Researcher: Which surface of the Clp protease from Actinomadura does this nanobody cover? The sequences I have are these.
Target, possibly one domain of the protein: MGRTYVDSVLVRAAEEARGRGARLTEAEHLLLALAAEAEGDAPDLLSPAGLDRRAVERALAREFEDGLAAAGVSVADRELLEPRGSARNPSDMGESGRRVLEVAMTLARKRDLGPAHILLGLLELKVGTVPRAFALAGVDVDDLKARTLAVLDERGKTD
Starting nanobody: QVQLVESGGGLVQAGGSLRLSCAASGRTFSTYNMAWFRQAPGKEREFVAAVYSDGDTIYADSVKGRFTISRDNAKNTVFLQMNSLKPEDTAVYYCAATTNPLFVRFQNFIDYWGQGTQVTVSS

Predicted starting complex, target first:
Amino acid sequence: MGRTYVDSVLVRAAEEARGRGARLTEAEHLLLALAAEAEGDAPDLLSPAGLDRRAVERALAREFEDGLAAAGVSVADRELLEPRGSARNPSDMGESGRRVLEVAMTLARKRDLGPAHILLGLLELKVGTVPRAFALAGVDVDDLKARTLAVLDERGKTD
Amino acid sequence: QVQLVESGGGLVQAGGSLRLSCAASGRTFSTYNMAWFRQAPGKEREFVAAVYSDGDTIYADSVKGRFTISRDNAKNTVFLQMNSLKPEDTAVYYCAATTNPLFVRFQNFIDYWGQGTQVTVSS
């Protein structure tokens, strides 16, 4: 089991949620945590798709603004919309984050869970913030899925 | 079913130590991952420490270096040694158990909870 990595990414995702004032750790916070990794499968898969941390942040901000506009809300000062950080990491995983992690665990089975498993869990989401952010960032989801599966297949041969 | 009973809480001065125990009943204690959470008045329950079935441990940053979690599978017991206690450690401490192999840090992956034991750290 890749427990050291898994605990590390969960802590980093919760820190992302905390910094954004979120009450729950959600799928977008897992994506931000992966996009911030300096080396390994996450940047190797995400960088060619144009998804460094800043690009993910921009896509999430745009997704949020589009949601407000669709609901008929306009805001004159974007700074008023920026989340405020909090003193503590969220203690609960939200529904989208749980779904990602459940898929990642299923993909890993008896193998070490790693960033590619989590990324594939993110790519399997059909609705919500992360799929819309991928679309806004211009991500070819089918291509990224195929590349992610190839990484997982190669690692399965060495496990 | 697993039942969890905490003990060892109490009042202690800042800088002091306490050792919490959690006695588990039910089948297959050795297959569960065990954790401690705490809840201060008016705050959300938060993760403190966990020990996996294979002995690996993880800690919240706020307690690293001060707290040590351990387990004794022969006695179906998990322990939390708390040293260098601070007033901000004041909380009800809950023992927790799950078969989830990875996500013990988040309370919504916990299967079983104890009733809690009060720890009060005075200045």

Modeller: It covers a patch built from helices and the loops beside them. The target's V6, L10, L101 and M105 give it a greasy centre, R3, D7, D92 and R98 put charges around that, and S91 to M93 form a loop edge. The binder's CDR3 does most of the covering: L102 and F103 sit on the greasy part, R105 pairs with D7, and F106 to F109 run along the loop. In CDR2, D54 and D56 both pair with R3. All of this is computed, not measured: a model generates the interfaces, and scoring them gives the predicted binding.

Researcher: Start with Y52->F/N108->V, one change in CDR2 and one in CDR3. Does it undermine what the parent sequence already does well?

Modeller: Yes, predicted binding falls far below the parent sequence. Y52 packs against the target's R3, while N108 lies on D92 and its side chain hydrogen-bonds to the backbone of M93. The model finds no placement it trusts for the variant, so there are no new contacts to read. Valine cannot make that side-chain hydrogen bond, which may contribute, but the two changes are not separated.

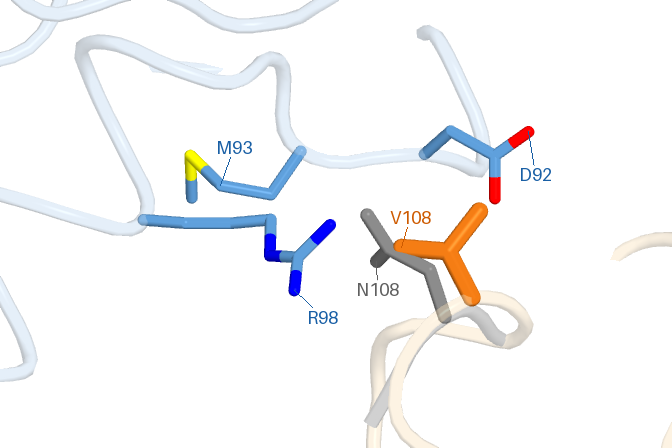
N108->V laid onto the parent pose, with the old side chain in gray, the new one in orange and the target's D92, M93 and R98 in blue. Here and below, any dashes link polar atoms that lie close in one sampled model; the text follows the consensus of the predictions, so the two can differ.

Researcher: Would F106->Y, in CDR3, hurt how the binder sticks to the target?

Modeller: Yes, it's predicted to hurt badly. F106 nestles among the target's L10, T25, S91, D92 and M93, and with tyrosine the modelled complex loses its dependable pose. The only addition is a hydroxyl, so a likely reason is that this spot has little room for the extra polar group. The parent sequence keeps F106.

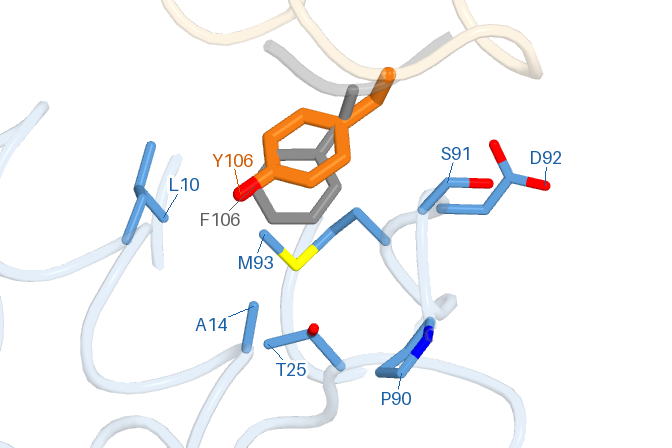
F106->Y beside the target's L10, A14, T25, P90, S91, D92 and M93.

Researcher: Consider L102->R/N108->Y, both in CDR3. Does it raise, lower or preserve binding?

Modeller: It lowers it, by a wide margin in the predictions. L102 rests on the target's V6 and M105, and N108 holds the loop at D92 and M93. Neither replacement has a contact that can be relied on. Arginine brings a charge to a greasy spot, which probably suits it poorly, though the tyrosine may share the blame.

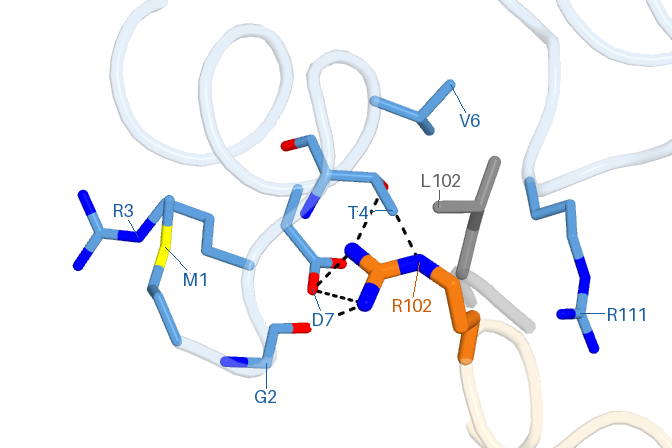
L102->R near the target's M1, G2, R3, T4, V6, D7 and R111.

Researcher: Where does R105->M/Q107->E stand relative to the parent sequence?

Modeller: Far behind it, by prediction. R105 forms a salt bridge with the target's D7 and packs on V11. Q107 pairs backbone to backbone with S91 and also hydrogen-bonds to D92. The variant has no reliable pose. Methionine gives up the charge that D7 pairs with, and glutamate brings a negative charge towards D92; either could be the cause.

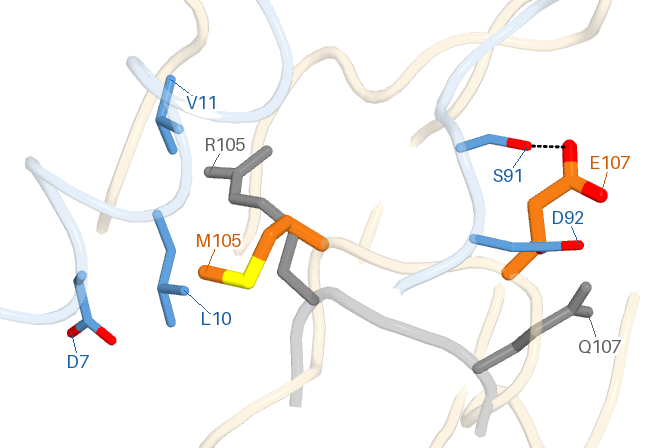
Q107->E and R105->M with the target's D7, L10, V11, S91 and D92.

Researcher: Assume D54->Y is introduced in CDR2. Is binding predicted to drop?

Modeller: Yes, and steeply. D54 makes a salt bridge with the target's R3, and here it is the only residue changed. Tyrosine has no negative charge to offer R3, which is the likely reason the model cannot settle on a pose, even with D56 still in the sequence.

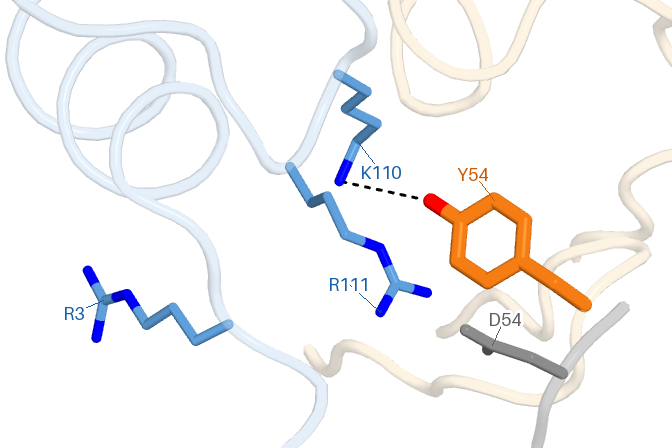
D54->Y facing the target's R3, K110 and R111.

Researcher: Does I58->L/R105->Q, in CDR2 and CDR3, undermine the parent sequence?

Modeller: Yes, the predicted loss is large. I58 packs on the target's D7, the same residue that R105 pairs with. Again no trustworthy pose comes out. Leucine is close to isoleucine in size and character, whereas glutamine loses arginine's charge, so the second change is the easier one to suspect. This variant cannot prove it.

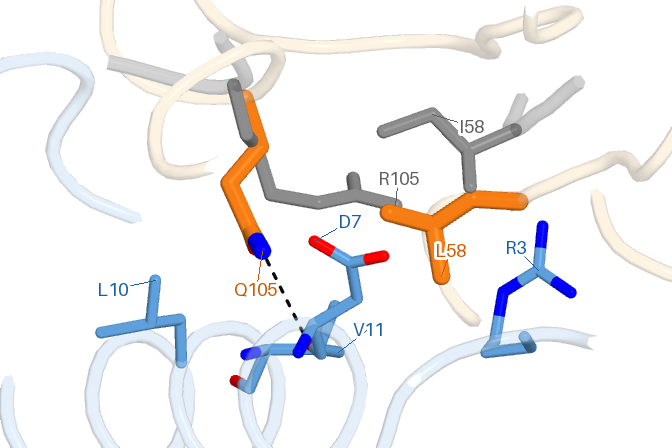
R105->Q and I58->L around the target's R3, D7, L10 and V11.

Researcher: Would Y52->D/F109->E hurt binding? It puts an acid in CDR2 and another in CDR3.

Modeller: Yes, it's predicted to hurt, though less severely than the changes so far. The pose holds up, and both acids find partners: D52 pairs with the target's K110, and E109 with R98, where F109 packs on M93 and R98. In exchange, D54 and D56 lose their salt bridges with R3, and F103 leaves M105. The new charge pairs probably don't repay what is given up.

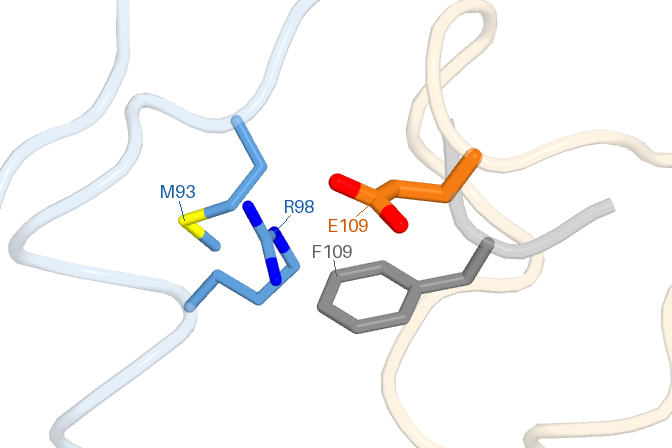
F109->E beside the target's M93 and R98.

Researcher: Consider N33->T/N108->D, in CDR1 and CDR3. Does binding rise, fall or hold?

Modeller: It falls, and the predicted drop is large. N33 has no steady contact with the target, while N108 sits against D92 and M93. The model gives no usable pose. An aspartate at 108 sets a negative charge near the target's own D92, a plausible source of trouble, but N33->T is not tested apart from it.

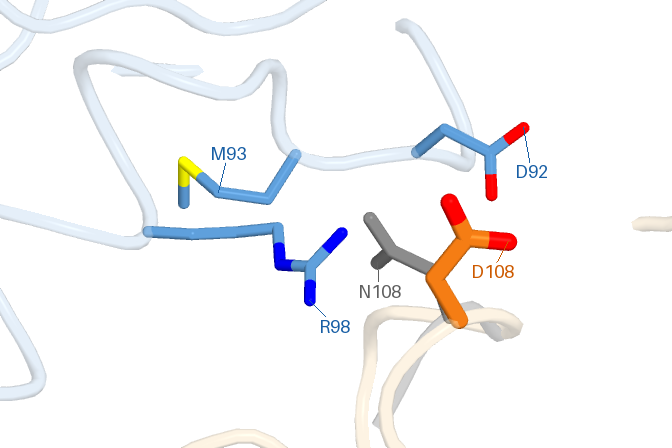
N108->D laid onto the parent pose, with the target's D92, M93 and R98.

Researcher: Where does L102->Y alone stand relative to the parent sequence?

Modeller: Ahead of it, by prediction, so Y102 is carried forward. L102 packs on the target's V6 and M105. Y102 keeps V6, leaves M105, and reaches G2, R3 and L113, with its side chain hydrogen-bonding to the backbone of L113. The larger, partly polar ring likely helps by covering more of this mixed surface.

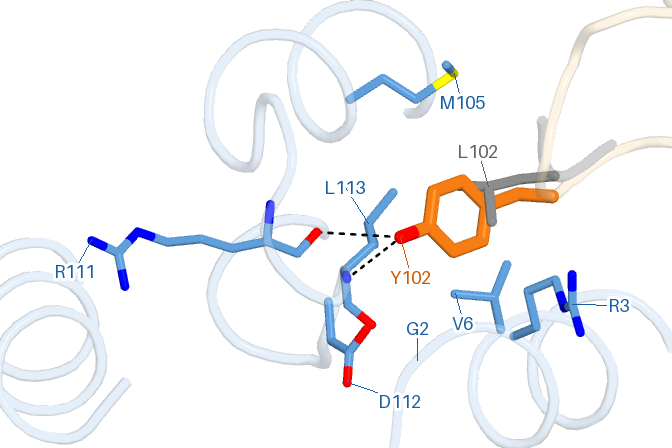
L102->Y among the target's G2, R3, V6, M105, R111, D112 and L113.

Researcher: Assume F103->Y is added beside Y102. Is binding predicted to drop?

Modeller: Yes, it drops far below the parent sequence. F103 now packs on the target's V6, L10, L101 and M105, all greasy, and with tyrosine the confident pose disappears. The hydroxyl probably sits badly in such nonpolar company. F103 stays.

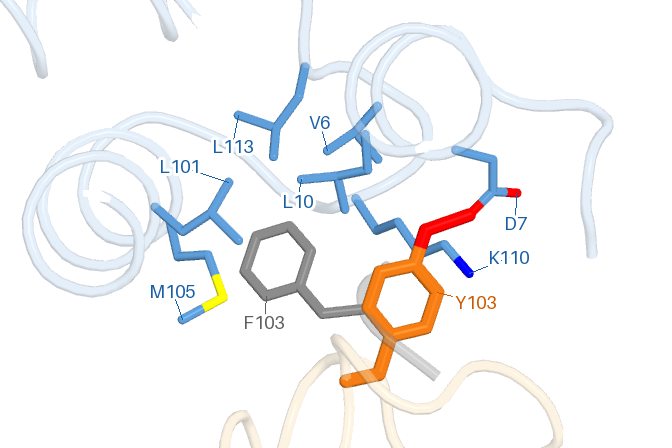
F103->Y with the target's V6, D7, L10, L101, M105, K110 and L113.

Researcher: Does F103->L/Q107->R, both in CDR3, undermine what the parent sequence does well?

Modeller: No, it builds on it: predicted binding improves, and both changes are carried forward. L103 still packs on the target's L10 and L101 but gives up V6 and M105. R107 keeps the backbone pairing with S91 and gains a salt bridge with D92. Elsewhere, E44's backbone hydrogen bond to R88 and Y102's bond to L113 are lost. The new charge pair may outweigh those losses, though the changes are not tested separately.

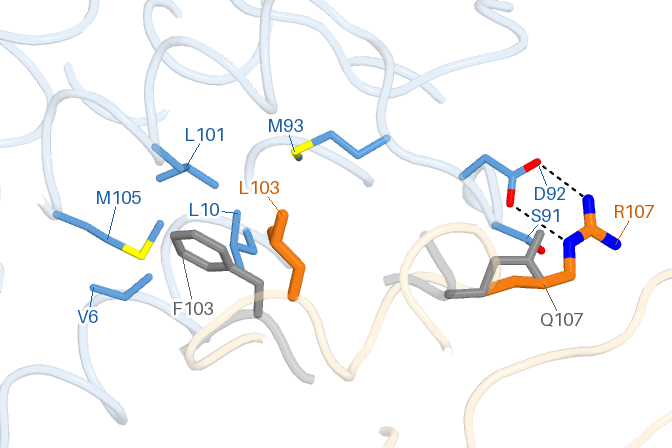
F103->L and Q107->R near the target's V6, L10, S91, D92, M93, L101 and M105.

Researcher: Would F109->W, at the far end of CDR3's contacts, hurt binding?

Modeller: No, likely no real effect. W109 still packs on the target's M93 and R98, and its side chain adds a hydrogen bond to the backbone of M93. Meanwhile L103 trades L10 for R98. Those shifts may roughly cancel. The parent sequence keeps F109.

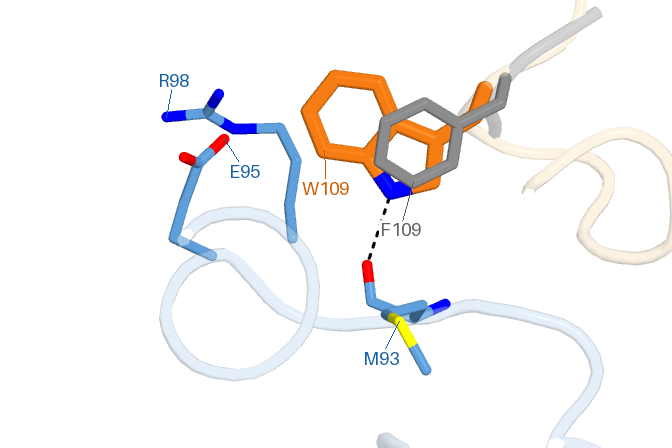
F109->W beside the target's M93, E95 and R98.

Researcher: Consider Y52->L/P101->K, in CDR2 and CDR3. Does it raise, lower or preserve binding?

Modeller: It lowers it, with a large predicted loss. Y52 packs on the target's R3 and P101 on M105; after the changes, the model offers no pose worth reading. Lysine places a charge where a nonpolar residue meets M105, which may be unfavourable, but the loss of Y52's ring could matter too.

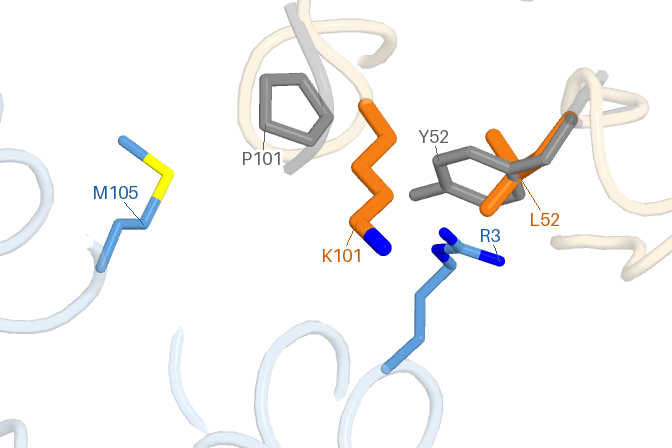
P101->K and Y52->L laid onto the parent pose, with the target's R3 and M105.

Researcher: Where does Y52->F/R107->Y stand, again in CDR2 and CDR3?

Modeller: Far behind the parent sequence, by prediction. This time the contacts are readable. F52 packs on the target's R3 just as Y52 does. Y107 still touches S91 and D92 but loses both the backbone pairing with S91 and the salt bridge with D92, and L103 slips off L10. The uncharged tyrosine cannot replace arginine's pairing with D92, a likely part of the loss, though the changes come together.

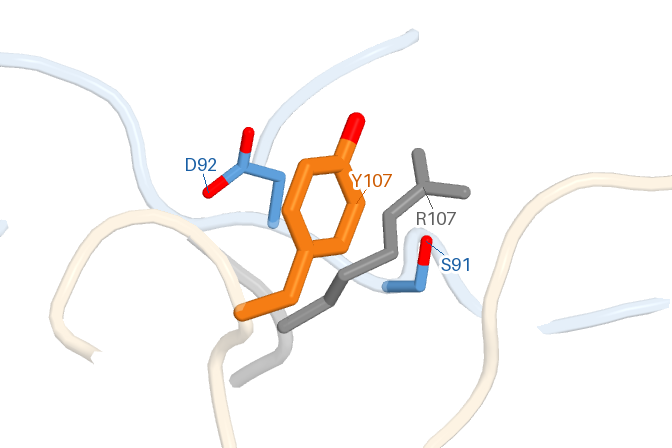
R107->Y at the target's S91 and D92.

Researcher: Assume D56->W/Y102->L is introduced. It gives up an acid in CDR2 and returns 102 to its original leucine. Is binding predicted to drop?

Modeller: No, it's predicted to rise, and both changes are carried forward. D56 loses its salt bridge with the target's R3, but W56 packs on R3 and T4. L102 keeps V6 and M105 while letting go of R3 and L113, and L103 leaves L101. Tryptophan's broad ring may make better use of this spot while D54 still supplies the charge for R3. How much each change contributes is unknown.

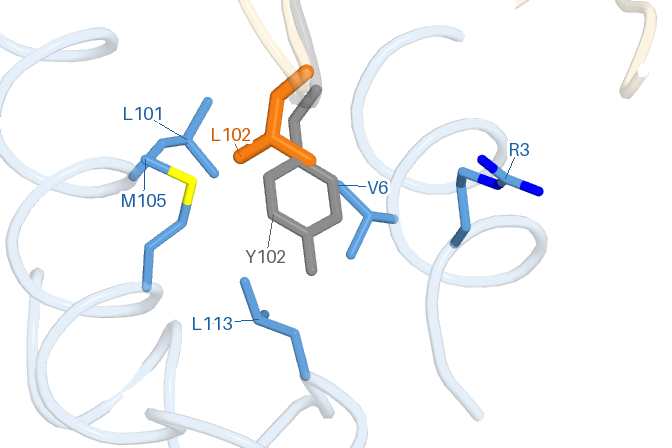
Y102->L with the target's R3, V6, L101, M105 and L113.

Researcher: Which design is the best overall, then?

Modeller: This one, which differs from the start by D56->W, F103->L and Q107->R. It is predicted to bind far better than the starting nanobody, with a confident modelled interface. Whether it really binds is unknown.
Best design: QVQLVESGGGLVQAGGSLRLSCAASGRTFSTYNMAWFRQAPGKEREFVAAVYSDGWTIYADSVKGRFTISRDNAKNTVFLQMNSLKPEDTAVYYCAATTNPLLVRFRNFIDYWGQGTQVTVSS

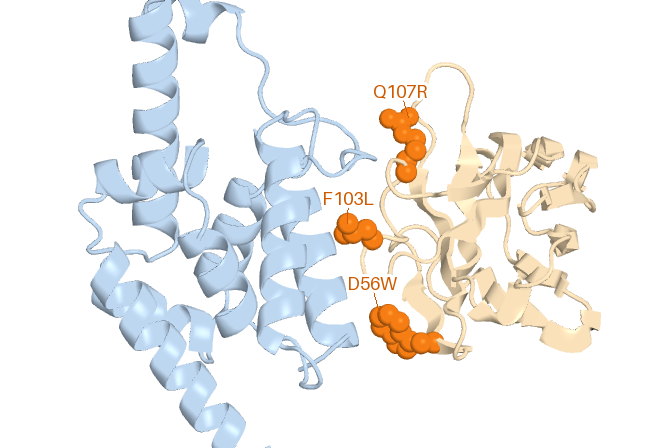
The whole final complex, with the target in pale blue, the binder in pale orange and the side chains that differ from the start as orange spheres.

Researcher: What does this target want from a binder?

Modeller: The predictions favour a CDR3 that is greasy in the middle and charged or polar at chosen points. At 102 and 103, facing V6, L10, L101 and M105, nonpolar side chains serve well. Tyrosine is acceptable at 102 but costly at 103, and arginine at 102 appears in a losing pair. Position 106 wants phenylalanine without the hydroxyl. Position 109 accepts phenylalanine or tryptophan, while glutamate there belongs to a weaker pair.

For charge, keep an acid at 54 for the target's R3; 56 can be aspartate or tryptophan. Arginine at 105 suits D7, and both variants that remove it fail, though each carries a second change. At 107, arginine can pair with D92; glutamine works in the starting design, while glutamate and tyrosine appear only in losing pairs. Asparagine at 108 looks worth keeping, since valine, tyrosine and aspartate all lose, each alongside another change.

Position 52 is less clear: its changes always come in losing pairs, and Y52 has no listed contact in the final interface. Above all, avoid placing acids near D92, adding polar groups to the greasy centre, or giving up D54's hold on R3.